Designing a minibinder for Nhp2

The target is Nhp2 from Enterocytozoonidae.

Target sequence: MIKIAENIANETTSKRILKEVLKKGEGLISGIKPVVKNIISYGDIKEEKFYKNEKDEELSKPIVVFDGNTEPMDLITHIPILCQRNEIKYFFVNDKKWIANKTCVFLKNIEVEKYNKIIKDL

Starting binder sequence: SRERELRELMERRFEEFLDEFEEDVRRGKDMDRLLEDARRYFYFYSNGDAEGFLELDREKRAQ

Backbone model:
Amino acid sequence: MIKIAENIANETTSKRILKEVLKKGEGLISGIKPVVKNIISYGDIKEEKFYKNEKDEELSKPIVVFDGNTEPMDLITHIPILCQRNEIKYFFVNDKKWIANKTCVFLKNIEVEKYNKIIKDL
Amino acid sequence: SRERELRELMERRFEEFLDEFEEDVRRGKDMDRLLEDARRYFYFYSNGDAEGFLELDREKRAQ
Repeated sequence: MIKIAENIANETTSKRILKEVLKKGEGLISGIKPVVKNIISYGDIKEEKFYKNEKDEELSKPIVVFDGNTEPMDLITHIPILCQRNEIKYFFVNDKKWIANKTCVFLKNIEVEKYNKIIKDL
Repeated sequence: SRERELRELMERRFEEFLDEFEEDVRRGKDMDRLLEDARRYFYFYSNGDAEGFLELDREKRAQ
């Protein structure tokens, strides 16, 4: 059973998420179908591909973020279990403003330091 | 107990459903149908309704 309420981002974490969302710009992966496809695609390759793209940056695992006010909520409540199966961290935000007014987003290639700050209290 | 047996069967069948769901997504099947099926399965699963879950699963396997 998924406990959705346990992964709610506080304001500090939401601000950090928004910074990463804004960095993606037009390249932001958003929407239920693209997010589900990316969760599964990441599960197939995991970390191997990104380790070979090193310059001075270590890149993180992805993070999925959902609008906690989605109506009806059952449009997205089945997706966190896919995240768990594919070892992807996820959050719910209390307002979609934190994710550019999208229902959900898939954030990949975050700098490890920024990633660690986002997930530190999970 | 029968309740425990039904719950264990639900857990096993849900895992099987999720395996097939992920494979169907990889194969490029219709995402609208796949997501609708996932919503229905998860509805019963999240409510702990093993009997409703297994009835849905039986219907889907008969198709």

Every structure and outcome here comes from computation, not from an experiment.

Does predicted binding rise after replacing R with E at position 7 and D with G at position 24 of the binder? Yes, it rises. Neither first-helix position holds a steady target contact before or after. Elsewhere, the binder's F14 and Y45 gain contacts with the target's I2, so the benefit may be indirect. Both replacements enter the running best.

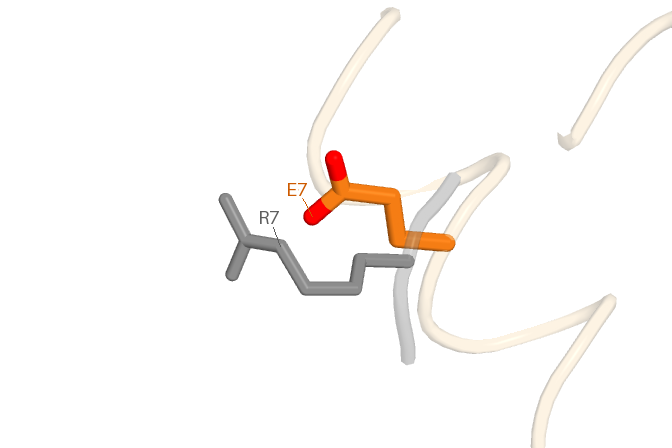
R to E at position 7, with no target residue near enough to draw; in close-ups, old side chains are gray, new ones orange and target residues blue. In every panel, a dashed line is a polar contact in that particular model; some don't hold up in repeat predictions, and the text doesn't count them.

Consider E to F at position 11, in the first helix, and K to R at position 29, in the loop. Do they raise, lower or preserve predicted binding? They raise it. E11 touched and hydrogen-bonded to the target's M1, while F11 has no steady partner in this model, and position 29 has none either way. The contacts do not explain the gain, but both replacements carry forward.

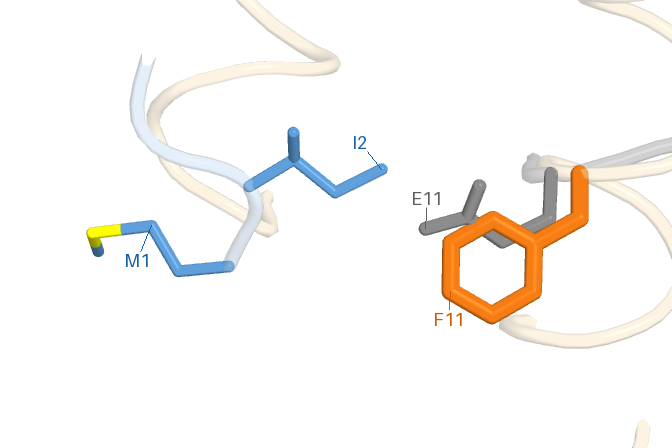
E to F at position 11, with the target's M1 and I2.

Do F to K at position 14 and E to Y at position 22 bring stronger predicted binding than the running best? No, it weakens sharply, and the binder cannot be placed with confidence. F14 rested on the target's I81, while E22 lay against I40, formed a salt bridge with R85 and hydrogen-bonded to N86. Losing either the nonpolar ring or the negative charge could be responsible.

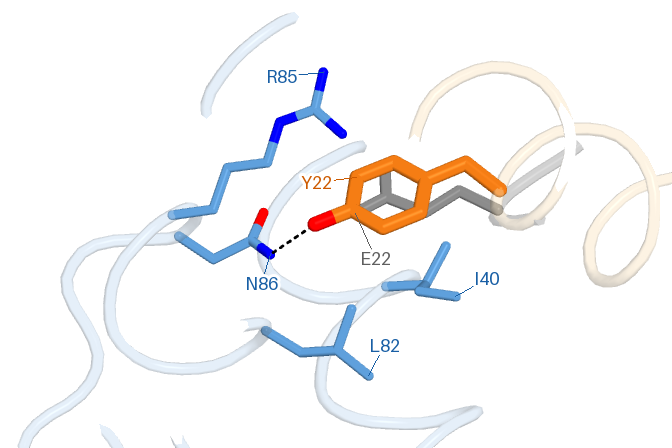
E to Y at position 22, with the target's I40, L82, R85 and N86.

Is binding predicted to rise with E to D at position 22 alone? No, it falls steeply. D22 still meets the target's I40 and pairs with R85, but the hydrogen bond to N86 disappears. Aspartate is one carbon shorter, which suggests that this site needs reach as well as charge.

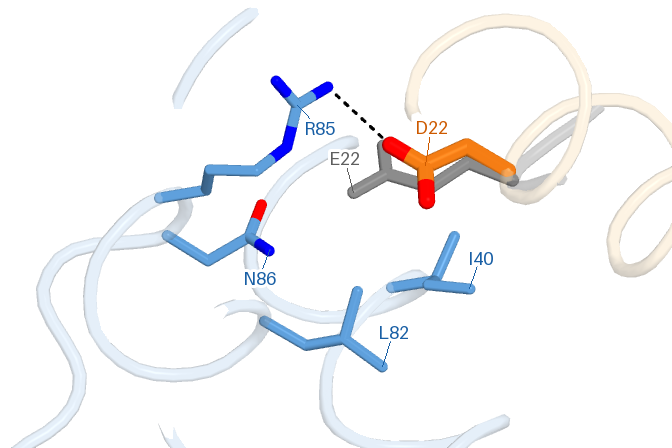
E to D at position 22, with the target's I40, L82, R85 and N86.

What do R to K at position 26 and Y to I at position 45 do to predicted binding? They lower it. K26 keeps arginine's contact with the target's I40 and its salt bridge to D44. In the second helix, I45 loses the hold that tyrosine had on the target's I2. That looks the likelier cause, though the pair leaves it unproven.

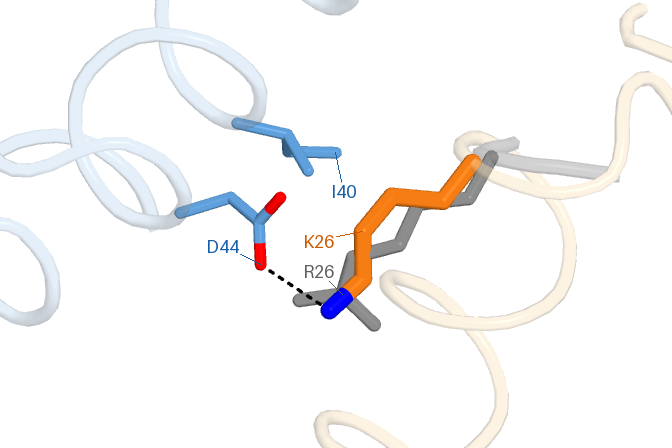
R to K at position 26, with the target's I40 and D44.

Is stronger binding predicted with E to Y at position 15 and E to R at position 22? No, it is much weaker, with no reliable placement of the binder. Both glutamates formed salt bridges with the target's R85. Removing two acids and adding a positive charge beside that arginine probably spoils the match.

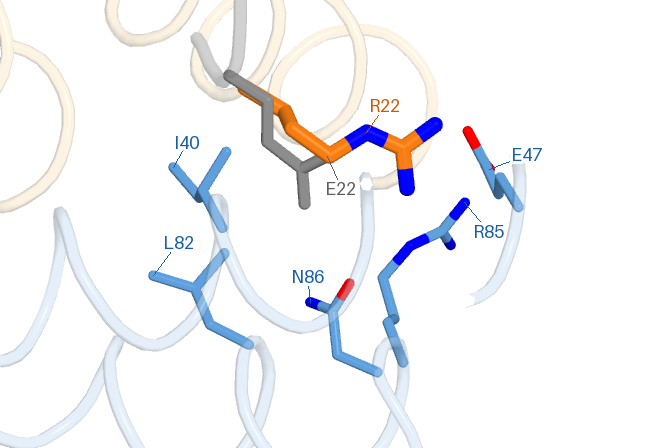
E to R at position 22, with the target's I40, E47, L82, R85 and N86.

Does predicted binding improve after F to K at position 14 and F to L at position 42? No, it falls. K14 only grazes the target's I81, which the ring used to cover. F42 lay against the target's I4, T77 and H78, whereas L42 touches H78 and I81. Broad aromatic faces may suit this surface better, but the two effects cannot be separated.

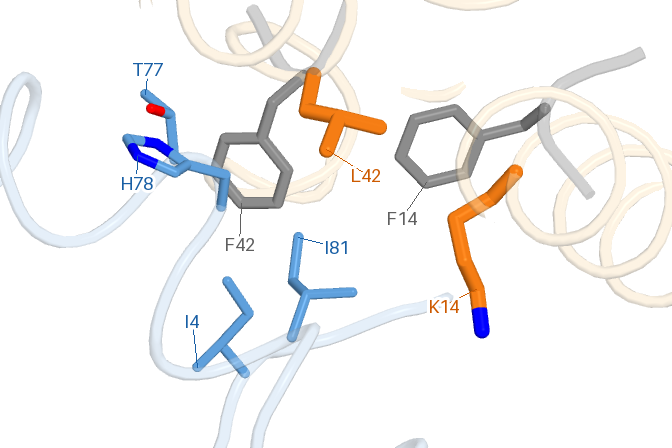
F to L at position 42 and F to K at position 14, with the target's I4, T77, H78 and I81.

Take M to E at position 31, early in the second helix. Does predicted binding go up, go down or hold? It goes far down. M31 nestled among the target's K33, V36 and K37, and E31 keeps only a salt bridge to K37. Although the lysines are positive, their stems and the valine are nonpolar, and covering them seems worth more than pairing charges.

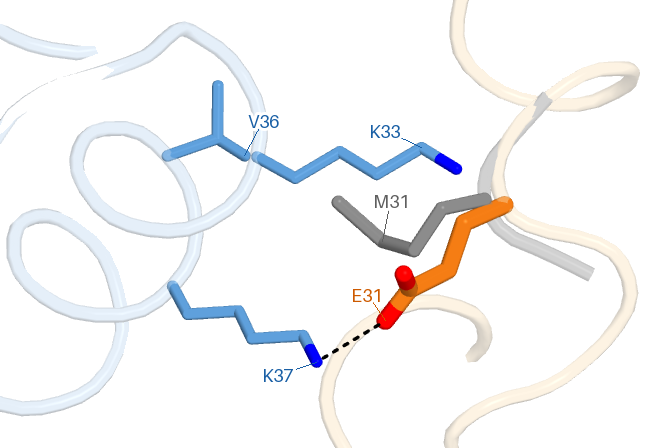
M to E at position 31, with the target's K33, V36 and K37.

Does E to I at position 22 beat the running best in predicted binding? No, binding weakens greatly. I22 fits against the target's I40, L82 and R85, but can form neither the salt bridge to R85 nor the hydrogen bond to N86. Nonpolar contact apparently cannot substitute for those polar links.

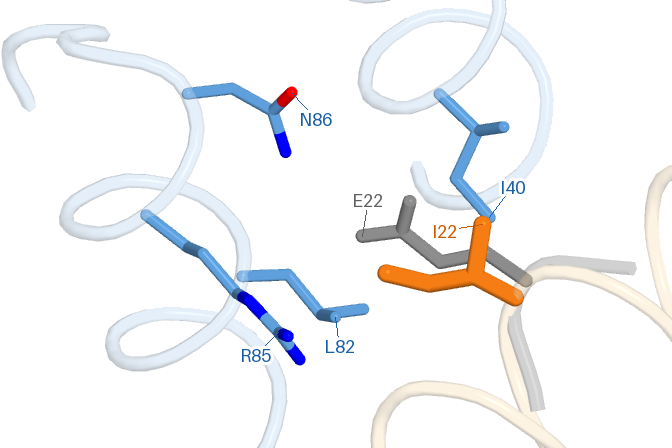
E to I at position 22, with the target's I40, L82, R85 and N86.

Does predicted binding rise after F to W at position 21 and R to Y at position 39? No, it drops a long way. W21 retains the target's V36 and L82 and adds H78, while position 39 switches from H78 to D74. The binder's E22 also loses its hydrogen bond to N86. The larger ring may nudge the helix, though the tyrosine could equally be at fault.

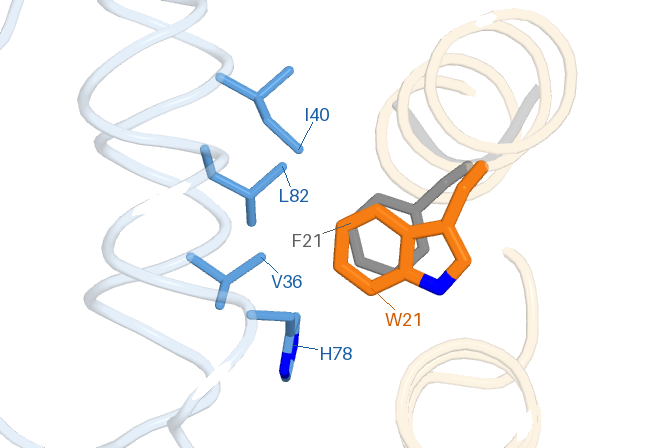
F to W at position 21, with the target's V36, I40, H78 and L82.

Consider V to A at position 25 with R to Y at position 39. How does predicted binding respond? It falls heavily. V25 sat against the target's K37 and I40, which the smaller alanine hardly reaches. Y39 again trades H78 for D74, and the binder's F42 loses H78 too. Thinner packing at either site could explain the drop.

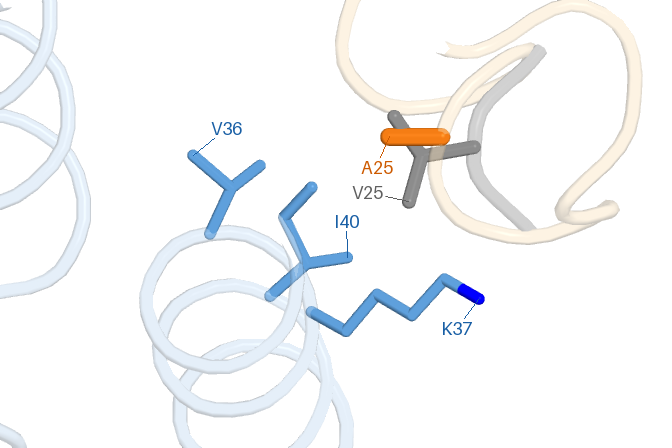
V to A at position 25, with the target's V36, K37 and I40.

Does A to F at position 38 bring stronger predicted binding than the running best? Yes, stronger binding results. From the second helix, alanine reached only the target's H78, while phenylalanine also reaches I81 and L82. The ring appears to fill spare room over a largely nonpolar patch, and F38 joins the running best.

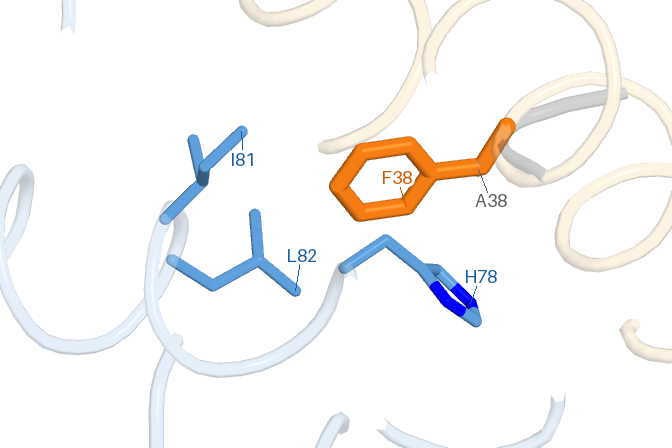
A to F at position 38, with the target's H78, I81 and L82.

Is binding predicted to rise with V to A at position 25 and F to I at position 38? No, it falls sharply, and the binder's position becomes uncertain. V25 covered the target's K37 and I40, and F38 covered H78, I81 and L82. Both side chains shrink, plausibly loosening both helices. A25 has now appeared in two large losses, though never alone.

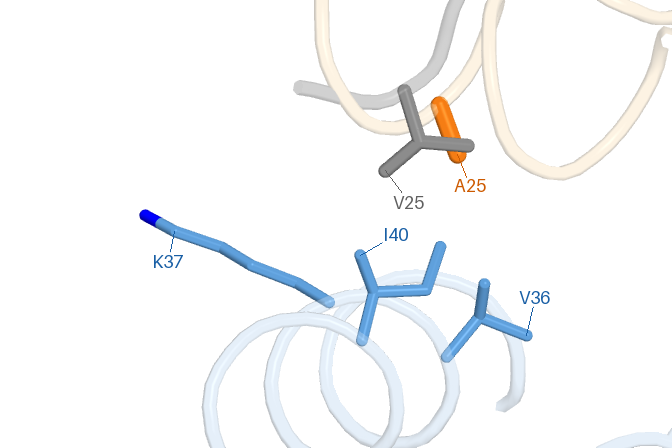
V to A at position 25, with the target's V36, K37 and I40.

Do M to R at position 31 and R to E at position 39 raise, lower or preserve predicted binding? They lower it greatly, leaving no trustworthy arrangement of the complex. Arginine would put a positive charge where methionine lay among the target's K33, V36 and K37. Position 39, which touched H78, turns negative near the target's D74. Repulsion at either site is plausible.

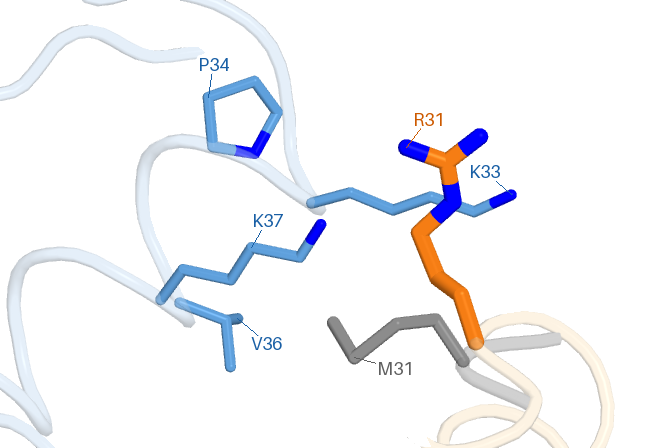
M to R at position 31, overlaid on the earlier design's pose, with the target's K33, P34, V36 and K37.

Is stronger binding predicted with D to Y at position 32 and L to H at position 35? No, it is far weaker. Y32 gives up a salt bridge to the target's K33, yet touches I32, K33 and H78 and hydrogen-bonds to H78. The more polar H35 loses leucine's contact with I32, and the binder's M31 slips off K33 and V36. The new contacts seem a poor exchange for the old.

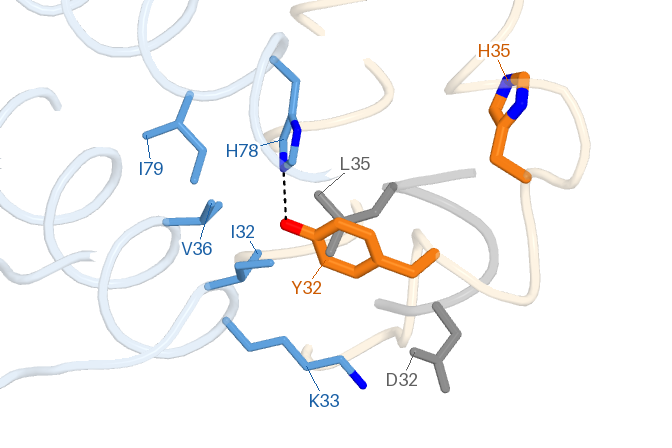
D to Y at position 32 and L to H at position 35, with the target's I32, K33, V36, H78 and I79.

Does predicted binding rise after E to R at position 22, this time alone? No, it falls. R22 keeps the target's I40 but loses L82 and the polar links to R85 and N86. The binder's L18 and D19 also let go of R85, as might be expected if the two arginines repel.

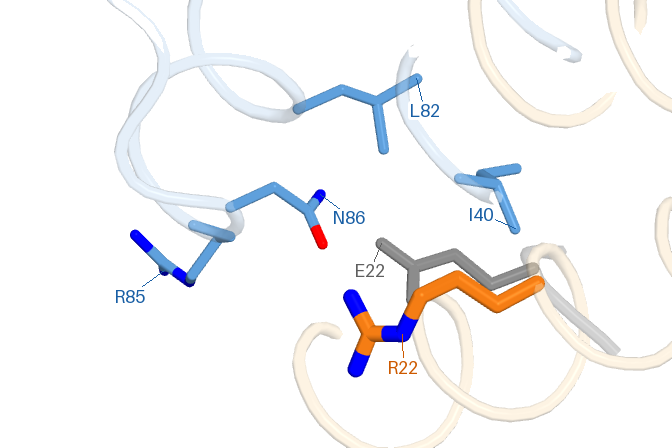
E to R at position 22, with the target's I40, L82, R85 and N86.

Consider E to K at position 15 and R to H at position 26. What happens to predicted binding? It declines. K15 merely brushes the target's R85, where glutamate made a salt bridge. H26 stays on I40 but offers D44 a hydrogen bond in place of a salt bridge. Losing either charge pair could account for the result.

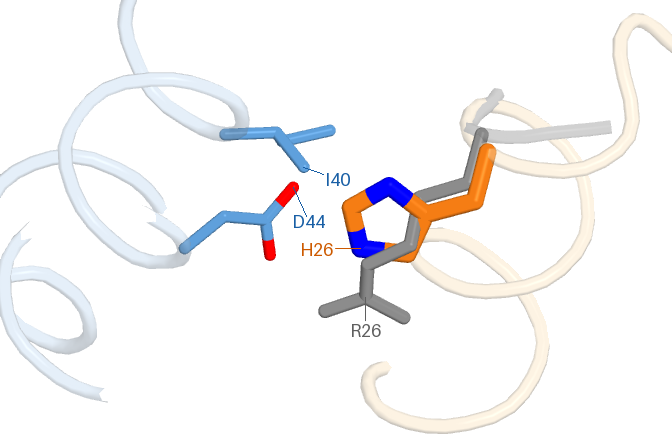
R to H at position 26, with the target's I40 and D44.

The overall best design carries E7, F11, G24, R29 and F38. It is predicted to bind far better than the start, with a confidently modelled interface in which F11 does touch the target's M1.

Final binder sequence: SRERELEELMFRRFEEFLDEFEEGVRRGRDMDRLLEDFRRYFYFYSNGDAEGFLELDREKRAQ

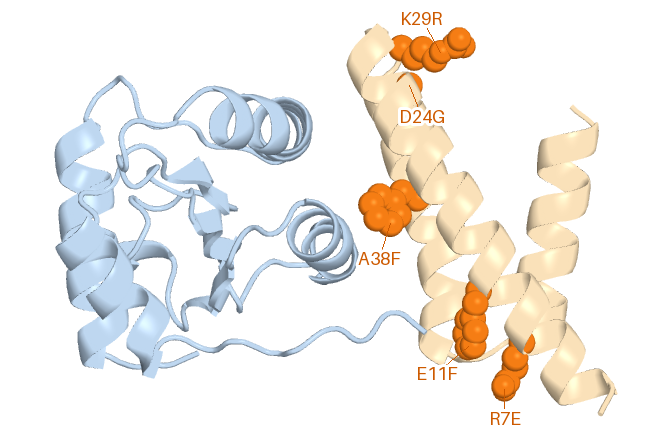
The final complex, with the target pale blue, the binder pale orange and side chains that differ from the start as orange spheres.

The predictions favor a nonpolar core bordered by matched charges. Single replacements give the clearest guidance: glutamate at binder position 22 to reach the target's R85 and N86, methionine at 31 against K33, V36 and K37, and phenylalanine at 38 over H78, I81 and L82.

The remaining preferences rest on paired replacements or modelled contacts and are less certain. The binder's F14, L18, F21, V25, L35 and F42 cover the target's I32, V36, I40, H78, I81 and L82, while R39 rests on H78 and Y45 holds I2. Acids at binder positions 15 and 19 suit the target's R85, an acid at 32 suits K33, and a positive side chain at 26 suits D44.

The predictions argue against shortening E22 or removing its negative charge, putting a charge at position 31, bringing positive side chains near the target's R85, and shrinking the nonpolar side chains of the core.